# A minibinder against a DUF1795 protein from Dietzia

The surface covered by this 92-residue minibinder, on a DUF1795 domain-containing protein from Dietzia, ran from a helix bearing hydrophobic and acidic side chains across a face of strands bordered by loops.

Target sequence: MTSLFEFLDAGDRILEPLDDASLAQLDPGPGWRLVEQTAPVDNVAIWGHPGLYREGFQPTVIISLARVTPAVDRDTLLDRLADTAATLERWRVRATDRVEDGRGHLVSDTLGEFRVGPHELTASTLASVWQESGATVLRQVVVTTFTDQVTTHSGVLRALG

Starting binder: MTEEEFEEALEEVEDFKEELAEELEESGGELPVEEVIEAFREFAEESENPAVKQVAEVFIKQLGGLPKIDEKQLKLLDFQMLQLLFSLGFFR

Here is the predicted structure of the unmutated complex.
């Protein structure tokens, strides 16, 4: 199995953050609070949900943007990202789908369970990749909650997808 | 875990990244992957934070097929480590 690191290295490819100040202006919905970061970065925005805090964990929403240069195969990039998630402890895919939208974006939607310490968590990932000017752009939205709170994910992905 | 404890975990991750960057520079731009993997193992063992431990375990697995780590791999590590730590959600 080829990791994302191996894939990028083999083709002499570089992944770089892609700044977009509008990410922090997005609204994942009621109860989500934007996390103040220790250093200002525009390639990622992070929210927590204090109202769903339990036992040392609160749910998160992360949006990130990156660019891979030179351009890569979109399916391969999404596959390597999925392989990274699969290294999480007790990772199990509950649902996954991949479709091309009408704008040339390849969109992967994955619902996976995993464990961190004593916590059973579910990550819902919406990953979009498209080609732009000799590069491949990657946009990811990740919502992580306790598995028994997973129904809160769908509204977030609809709002930010 | 308290907000203060999570902020300490963030600092642990940032310090580790800076140490790797310094070692890479001192080694002329390349590190044997085995040294980086061992550094991640020590990082995981020294931390009491399960999210930090999981971050380290992920990258130990992801790096295992490379012979060496250079600036490109370090840049990818920088990008992914912070996002993964926040995705694991151990803060208040």
């Amino acid at each position: 199995m080829t990791s994302l690191f191996e894939f990028l290295d083999a083709g002499d490819r570089i992944l770089e953050p892609l700044d977009d100040a509008s990410l922090a202006q997005l609204d994942p919905g009621p109860g989500w609070r934007l996390v103040e970061q220790t250093a200002p970065v525009d390639n990622v925005a992070i929210w927590g949900h204090p109202g769903l805090y339990r036992e040392g964990f609160q749910p998160t929403v992360i949006i990130s943007l990156a660019r891979v240069t030179p351009a890569v195969d979109r399916d391969t990039l999404l596959d390597r990202l999925a392989d990274t998630a699969a290294t999480l402890e007790r990772w199990r895919v509950r649902a996954t789908d991949r479709v091309e939208d009408g704008r040339g974006h390849l969109v992967s939607d994955t619902l996976g369970e995993f464990r961190v310490g004593p916590h059973e968590l579910t990550a819902s990932t919406l990953a979009s990749v498209w080609q732009e000017s000799g590069a491949t752009v990657l946009r990811q939205v990740v919502v992580t909650t306790f598995t028994d709170q997973v129904t809160t994910h769908s509204g977030v992905l609809r709002a930010l997808g | 875990m308290t907000e203060e404890e999570f902020e300490e975990a963030l600092e642990e991750v940032e310090d580790f990244k800076e140490e790797l960057a310094e070692e890479l520079e001192e080694s002329g731009g390349e590190l044997p992957v085995e040294e980086v993997i061992e550094a991640f193992r020590e990082f995981a063992e020294e931390s009491e934070n399960p999210a930090v431990k999981q971050v380290a375990e992920v990258f130990i697995k992801q790096l295992g097929g490379l012979p060496k780590i250079d600036e490109k791999q370090l840049k990818l590590l920088d990008f992914q480590m912070l996002q993964l730590l926040f995705s694991l959600g151990f803060f208040r």

All structures and binding effects described here, however plausible, were computed rather than measured. The binder initially engaged mainly through its third and fourth helices and adjoining loops. Each mutant was made from the running best and compared with it. Residues belong to the binder unless marked as the target's.

## Leu66 to Gln, Leu76 to Met, Arg92 to Tyr

With these mutations, predicted binding became far worse. Leu66 had rested against target Phe5, Glu6 and Asp9, Leu76 among target Leu4, Phe5, Leu8 and Leu15, and Arg92 against target Tyr53. The mutant could not be placed reliably, perhaps because hydrophobic packing around target Phe5 was disturbed. The starting design was retained.

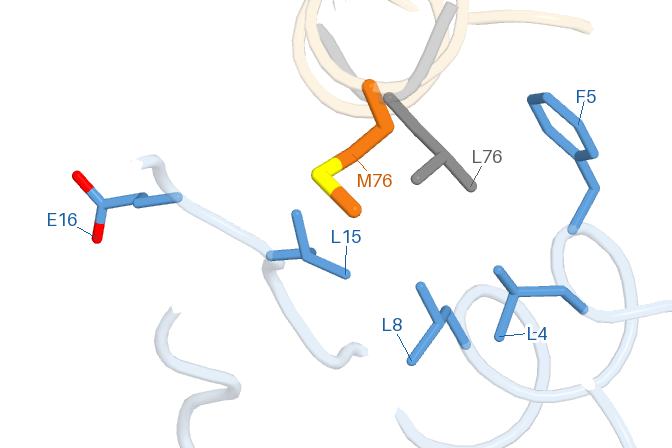
Leu76 to Met, overlaid on the earlier pose near target Phe5, Leu8 and Leu15, with the old side chain gray, the new orange and target residues blue. The close-ups each come from a single predicted structure, whose polar contacts are dashed; the discussion ignores those that don't recur across predictions.

## Gln83 to Lys, Leu84 to Met

Predicted affinity improved greatly with this pair in the fourth helix. Lys83 kept glutamine's hydrogen bond to target Ser64, packed against that residue and added a bond to target Gln140, plausibly through its longer reach. Position 84 only grazed target Leu88 before and after, making lysine the likelier contributor, though neither mutation was tested alone. Both were carried forward.

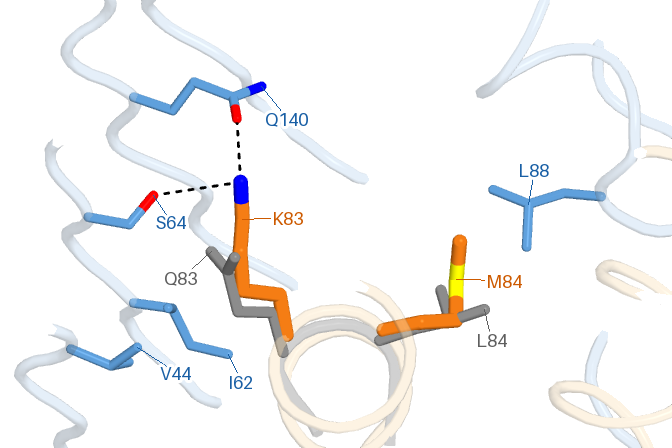
Gln83 to Lys and Leu84 to Met, with target Ser64, Leu88 and Gln140.

## Lys72 to Glu, Ser87 to Gln

Once the binder acquired these mutations, the complex was expected to be far less stable. Lys72 had lightly touched target Arg13 and Ile14, and Ser87 target Thr60, Ile62 and Thr144. No dependable arrangement emerged, and such slight contacts did not explain the loss. The running best stood.

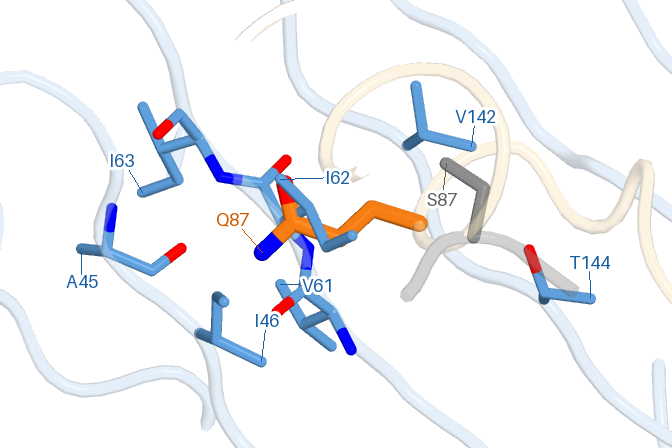
Ser87 to Gln, overlaid on the earlier pose near target Ile62 and Thr144.

## Lys61 to His, Leu66 to Thr, Lys83 to Glu

This mutant was predicted to hold the target far less firmly and was dropped. Lys61 had contacted target Thr87, and Leu66 the helix around target Phe5. The new geometry was uncertain, but glutamate could not donate hydrogen bonds to target Ser64 and Gln140 as Lys83 could, one possible cause.

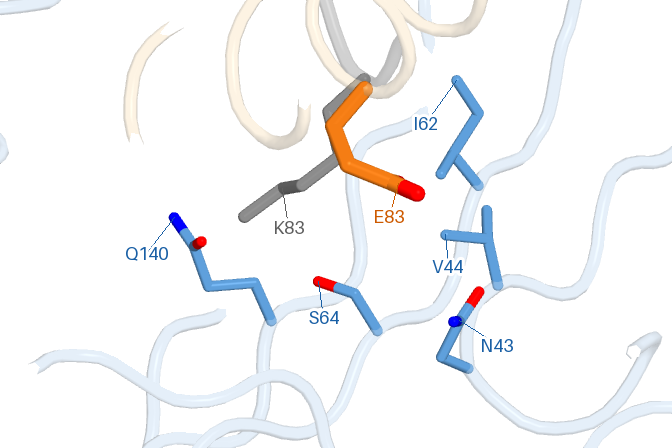
Lys83 to Glu, overlaid on the earlier pose near target Ser64 and Gln140.

## Gln62 to Glu, Gln73 to Leu, Phe79 to Tyr

The prediction was that these mutations strengthened binding. Glu62, in the third helix, stayed against target Phe5 and hydrogen-bonded to the side chain of target Thr84 instead of its backbone, while losing target Thr87. Leu73 exchanged a hydrogen bond to target Asp9 for packing, and Tyr79 kept target Pro17 and Val44 but lost Leu15. These exchanges offered no clear explanation. All three entered the running best.

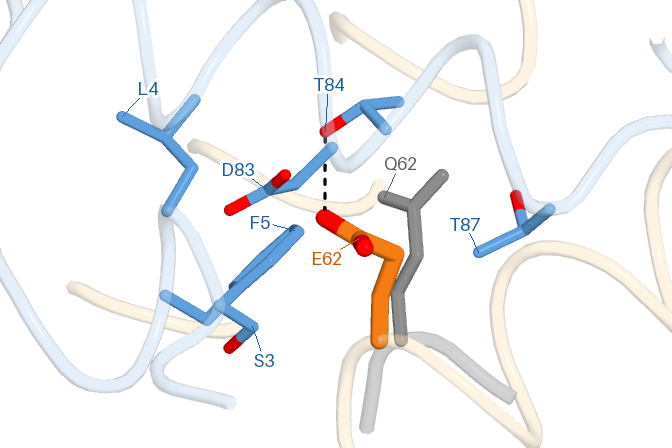
Gln62 to Glu, with target Phe5, Thr84 and Thr87.

## Met1 to Thr, Thr2 to Met

After this swap, predicted binding stayed about where it was. Position 1 lost a backbone hydrogen bond to target Gly56, while position 2 went from brushing target Tyr53 to lying against target Gln58. The effects may have offset each other, and the swap was not kept.

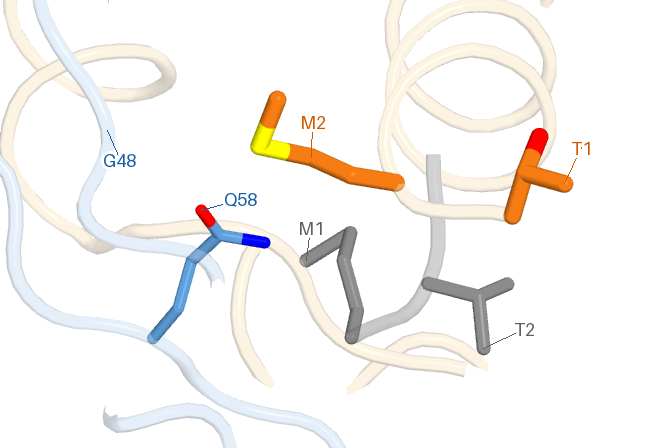
Met1 to Thr and Thr2 to Met near target Gly48 and Gln58, with the old binder overlaid on the new pose.

## Phe6 to Tyr, Leu82 to Gly, Phe91 to Tyr

Computed affinity improved with these mutations. Tyr6 hydrogen-bonded to the backbone of target Ala39, whereas phenylalanine had lacked a steady partner. Tyr91 traded a backbone bond to target Gln58 for packing against target Val35, Gly48 and Gln58.

Gly82 gave up most of leucine's contact with target Pro40 and Val41, but Leu10, Val13 and Lys17 of the first helix now reached target Ala39 or Pro40. Removing bulk may have let that loop settle against the helix. All three mutations were carried forward.

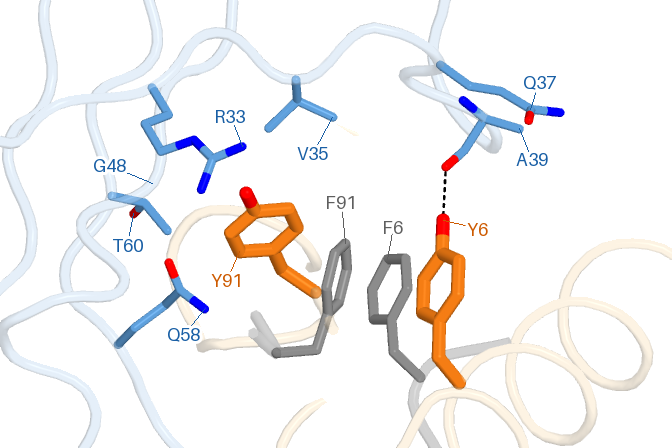
Phe6 to Tyr and Phe91 to Tyr, with target Val35, Ala39, Gly48 and Gln58.

## Gly82 to Asn, Tyr91 to Phe

Given this pair, the modelled complex was less stable. Asn82 packed against target Pro40 and Val41, but Tyr6, Val13 and Lys17 lost contacts with that loop, consistent with a side chain at position 82 obstructing the first helix. Phe91 lost tyrosine's packing and merely skimmed target Gln58. Either could have been responsible, and neither was kept.

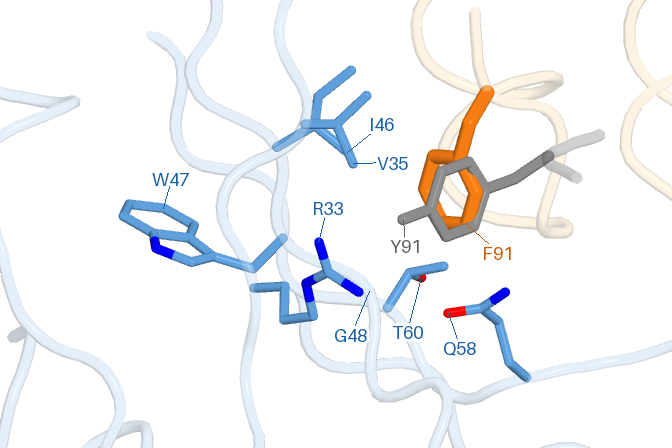
Tyr91 to Phe, with target Val35, Gly48 and Gln58.

## Glu62 to Leu, Leu77 to Lys, Tyr79 to Val

With these mutations, the binder's predicted hold was far weaker, and no convincing complex formed. Leu62 could not reproduce the side-chain hydrogen bond to target Thr84, Lys77 put charge where leucine had met target Phe5, and Val79 lacked the ring that had covered target Leu15, Pro17 and Val41. Any might have contributed, and the running best remained.

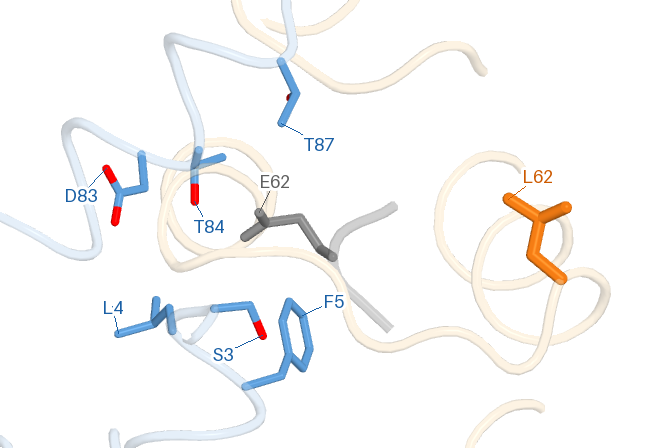
Glu62 to Leu, overlaid on the earlier pose near target Phe5 and Thr84.

## Leu76 to Tyr, Ser87 to Thr, Leu88 to Ala

These fourth-helix mutations were expected to weaken binding greatly. Tyr76 kept leucine's partners and added target Leu4, while Thr87 preserved the backbone bond to target Thr144. Ala88 reached only Val116 of the target's Leu88, Phe114 and Val116 patch, probably leaving it underfilled. Several first-helix contacts also vanished, and the mutant was discarded.

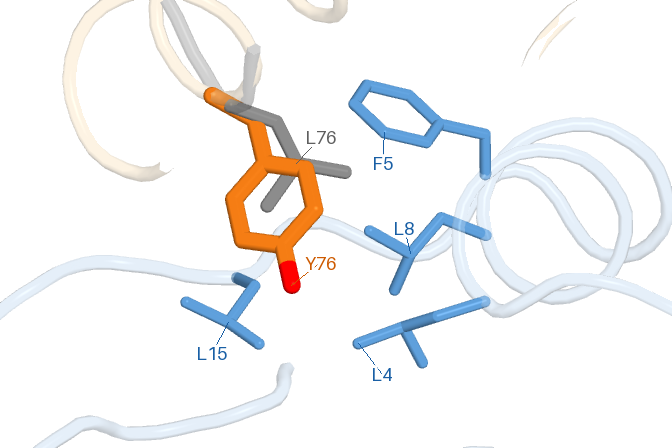
Leu76 to Tyr, with target Leu4, Phe5, Leu8 and Leu15.

## Lys61 to Leu, Glu62 to Leu, Tyr91 to Phe

Here predicted binding became much worse, with no trustworthy placement. Lys61 had leaned on target Thr87 and Glu62 had bonded to target Thr84, so paired leucines may have suited these polar residues poorly. The packing of Tyr91 was also at stake. Nothing was carried forward.

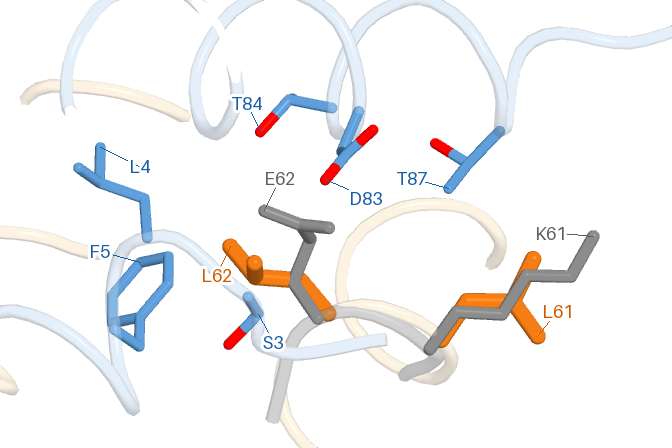
Lys61 to Leu and Glu62 to Leu, overlaid on the earlier pose near target Thr84 and Thr87.

## Gln54 to Glu, Lys72 to Pro, Tyr91 to Phe

Computed affinity fell sharply for this mutant, whose position on the target was unresolved. Gln54 had hydrogen-bonded to the backbone of target Glu89 and Arg115, and Lys72 had formed a salt bridge with target Asp9. Glutamate lacked the amide donor, while proline removed the charge and may have distorted the fourth helix. The share due to Phe91 was unknown, and the running best stood.

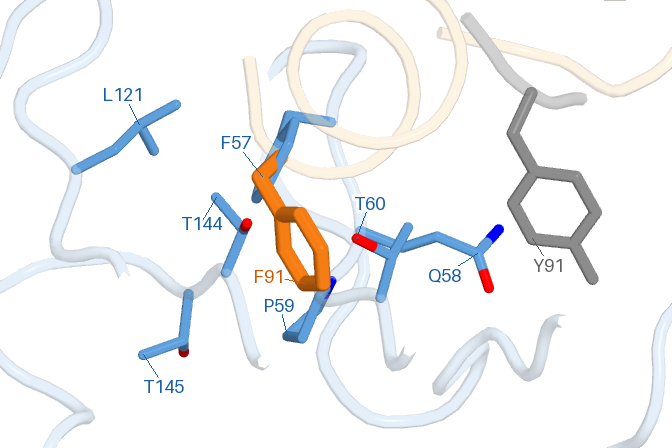
Tyr91 to Phe, overlaid on the earlier pose near target Gln58 and Thr60.

## Glu62 to Gln, Phe86 to Tyr, Tyr91 to Phe

A complex bearing these mutations was predicted to be far less stable and could not be modelled with confidence. Phe86 had nestled between target Ile46, Ile62 and the loop from Thr38 to Val41. Because earlier designs had accommodated Gln62 and Phe91, suspicion fell on the new hydroxyl in this largely nonpolar site. The mutant was set aside.

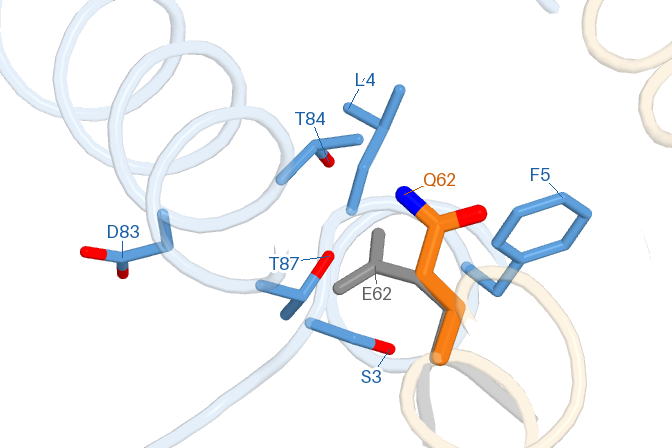
Glu62 to Gln, overlaid on the earlier pose near target Phe5 and Thr84.

## Tyr79 to Val, Lys83 to Phe, Tyr91 to Phe

So altered, the binder was predicted to grip far less firmly, and its new contacts were uncertain. Phe83 could not replace lysine's hydrogen bond to target Ser64, and Val79 probably covered less of target Leu15 and Pro17. Phe91 may have added to the loss. None was retained.

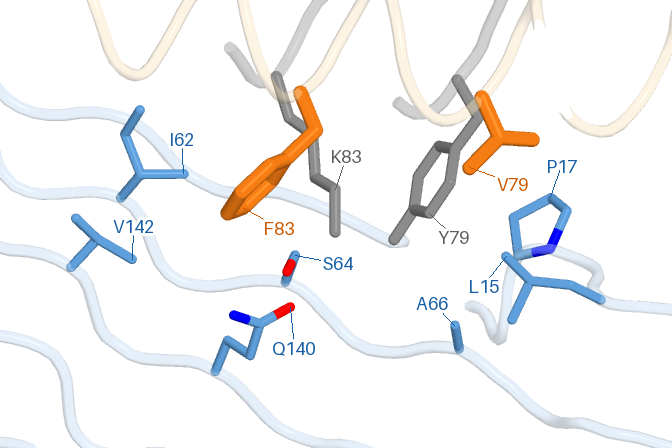
Tyr79 to Val and Lys83 to Phe, with target Leu15, Pro17 and Ser64.

## Leu77 to His, Tyr79 to Asn, Arg92 to Glu

The expectation for this mutant was much weaker binding, without a well-defined complex. Leu77 had contacted target Phe5, and Tyr79 target Leu15, Pro17 and Val41, nonpolar surfaces that polar replacements probably matched poorly. Arg92 had bonded to target Gln58 through its backbone, leaving the charge reversal hard to judge. The running best was unchanged.

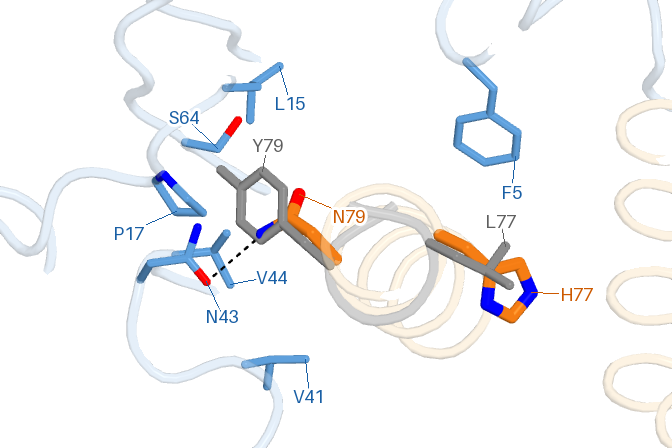
Leu77 to His and Tyr79 to Asn, with target Phe5, Leu15 and Pro17.

## Ala51 to Leu, Phe59 to Trp, Leu88 to Phe

With these enlargements, predicted binding became far worse. Leu51 made fuller contact with target Val116, and Trp59 and Phe88 kept their predecessors' partners. However, Gln54 lost its packing against target Leu88 and its bond to target Glu89, and Glu62 left target Phe5. The extra bulk may have displaced these neighbours, and it was not adopted.

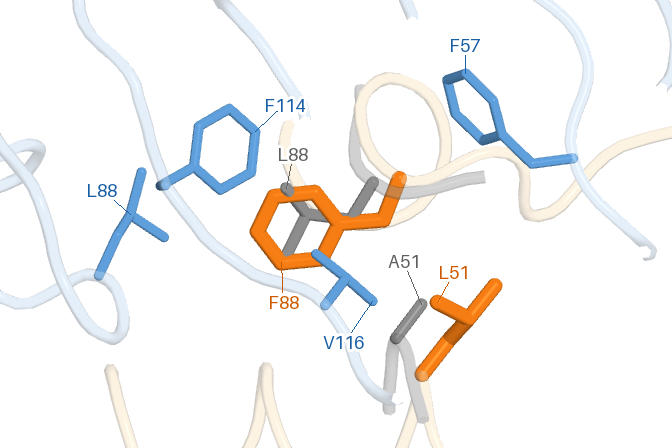
Ala51 to Leu and Leu88 to Phe, with target Leu88, Phe114 and Val116.

## The resulting design and the target's preferences

The best design, predicted to bind far better than the start, combined Phe6 to Tyr, Gln62 to Glu, Gln73 to Leu, Phe79 to Tyr, Leu82 to Gly, Gln83 to Lys, Leu84 to Met and Phe91 to Tyr.

Final binder: MTEEEYEEALEEVEDFKEELAEELEESGGELPVEEVIEAFREFAEESENPAVKQVAEVFIKELGGLPKIDEKLLKLLDYQMGKMLFSLGFYR

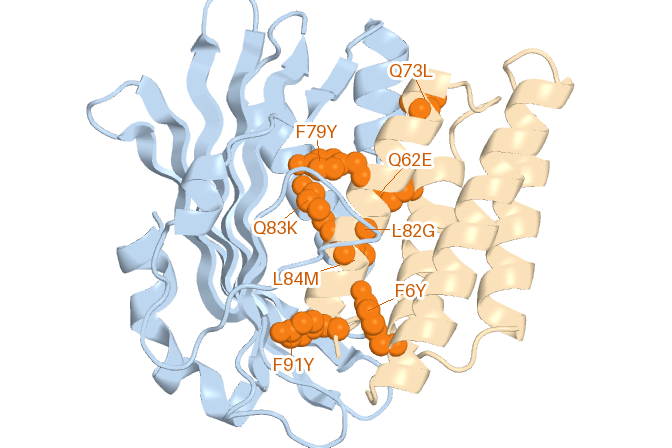
The final complex, with the target pale blue, the binder pale orange and side chains differing from the start as orange spheres.

Because mutations came in groups, individual preferences remained inferences. The predictions favored hydrophobic cover around target Phe5 from Phe59, Leu63, Leu66, Leu76 and Leu77, an aromatic ring at position 79, phenylalanine at 86, and leucine at 88 against target Phe114 and Val116. Among polar contacts, they favored Gln54 at the target backbone, Glu62 at target Thr84 and Lys83 at target Ser64. They also favored glycine at 82 with tyrosines at 6 and 91, a combination that brought the first helix onto the loop around target Pro40.

They disfavored combinations that put polar groups on hydrophobic patches, removed those side-chain hydrogen bonds, restored bulk at binder position 82, or shrank or enlarged the binder's Leu88.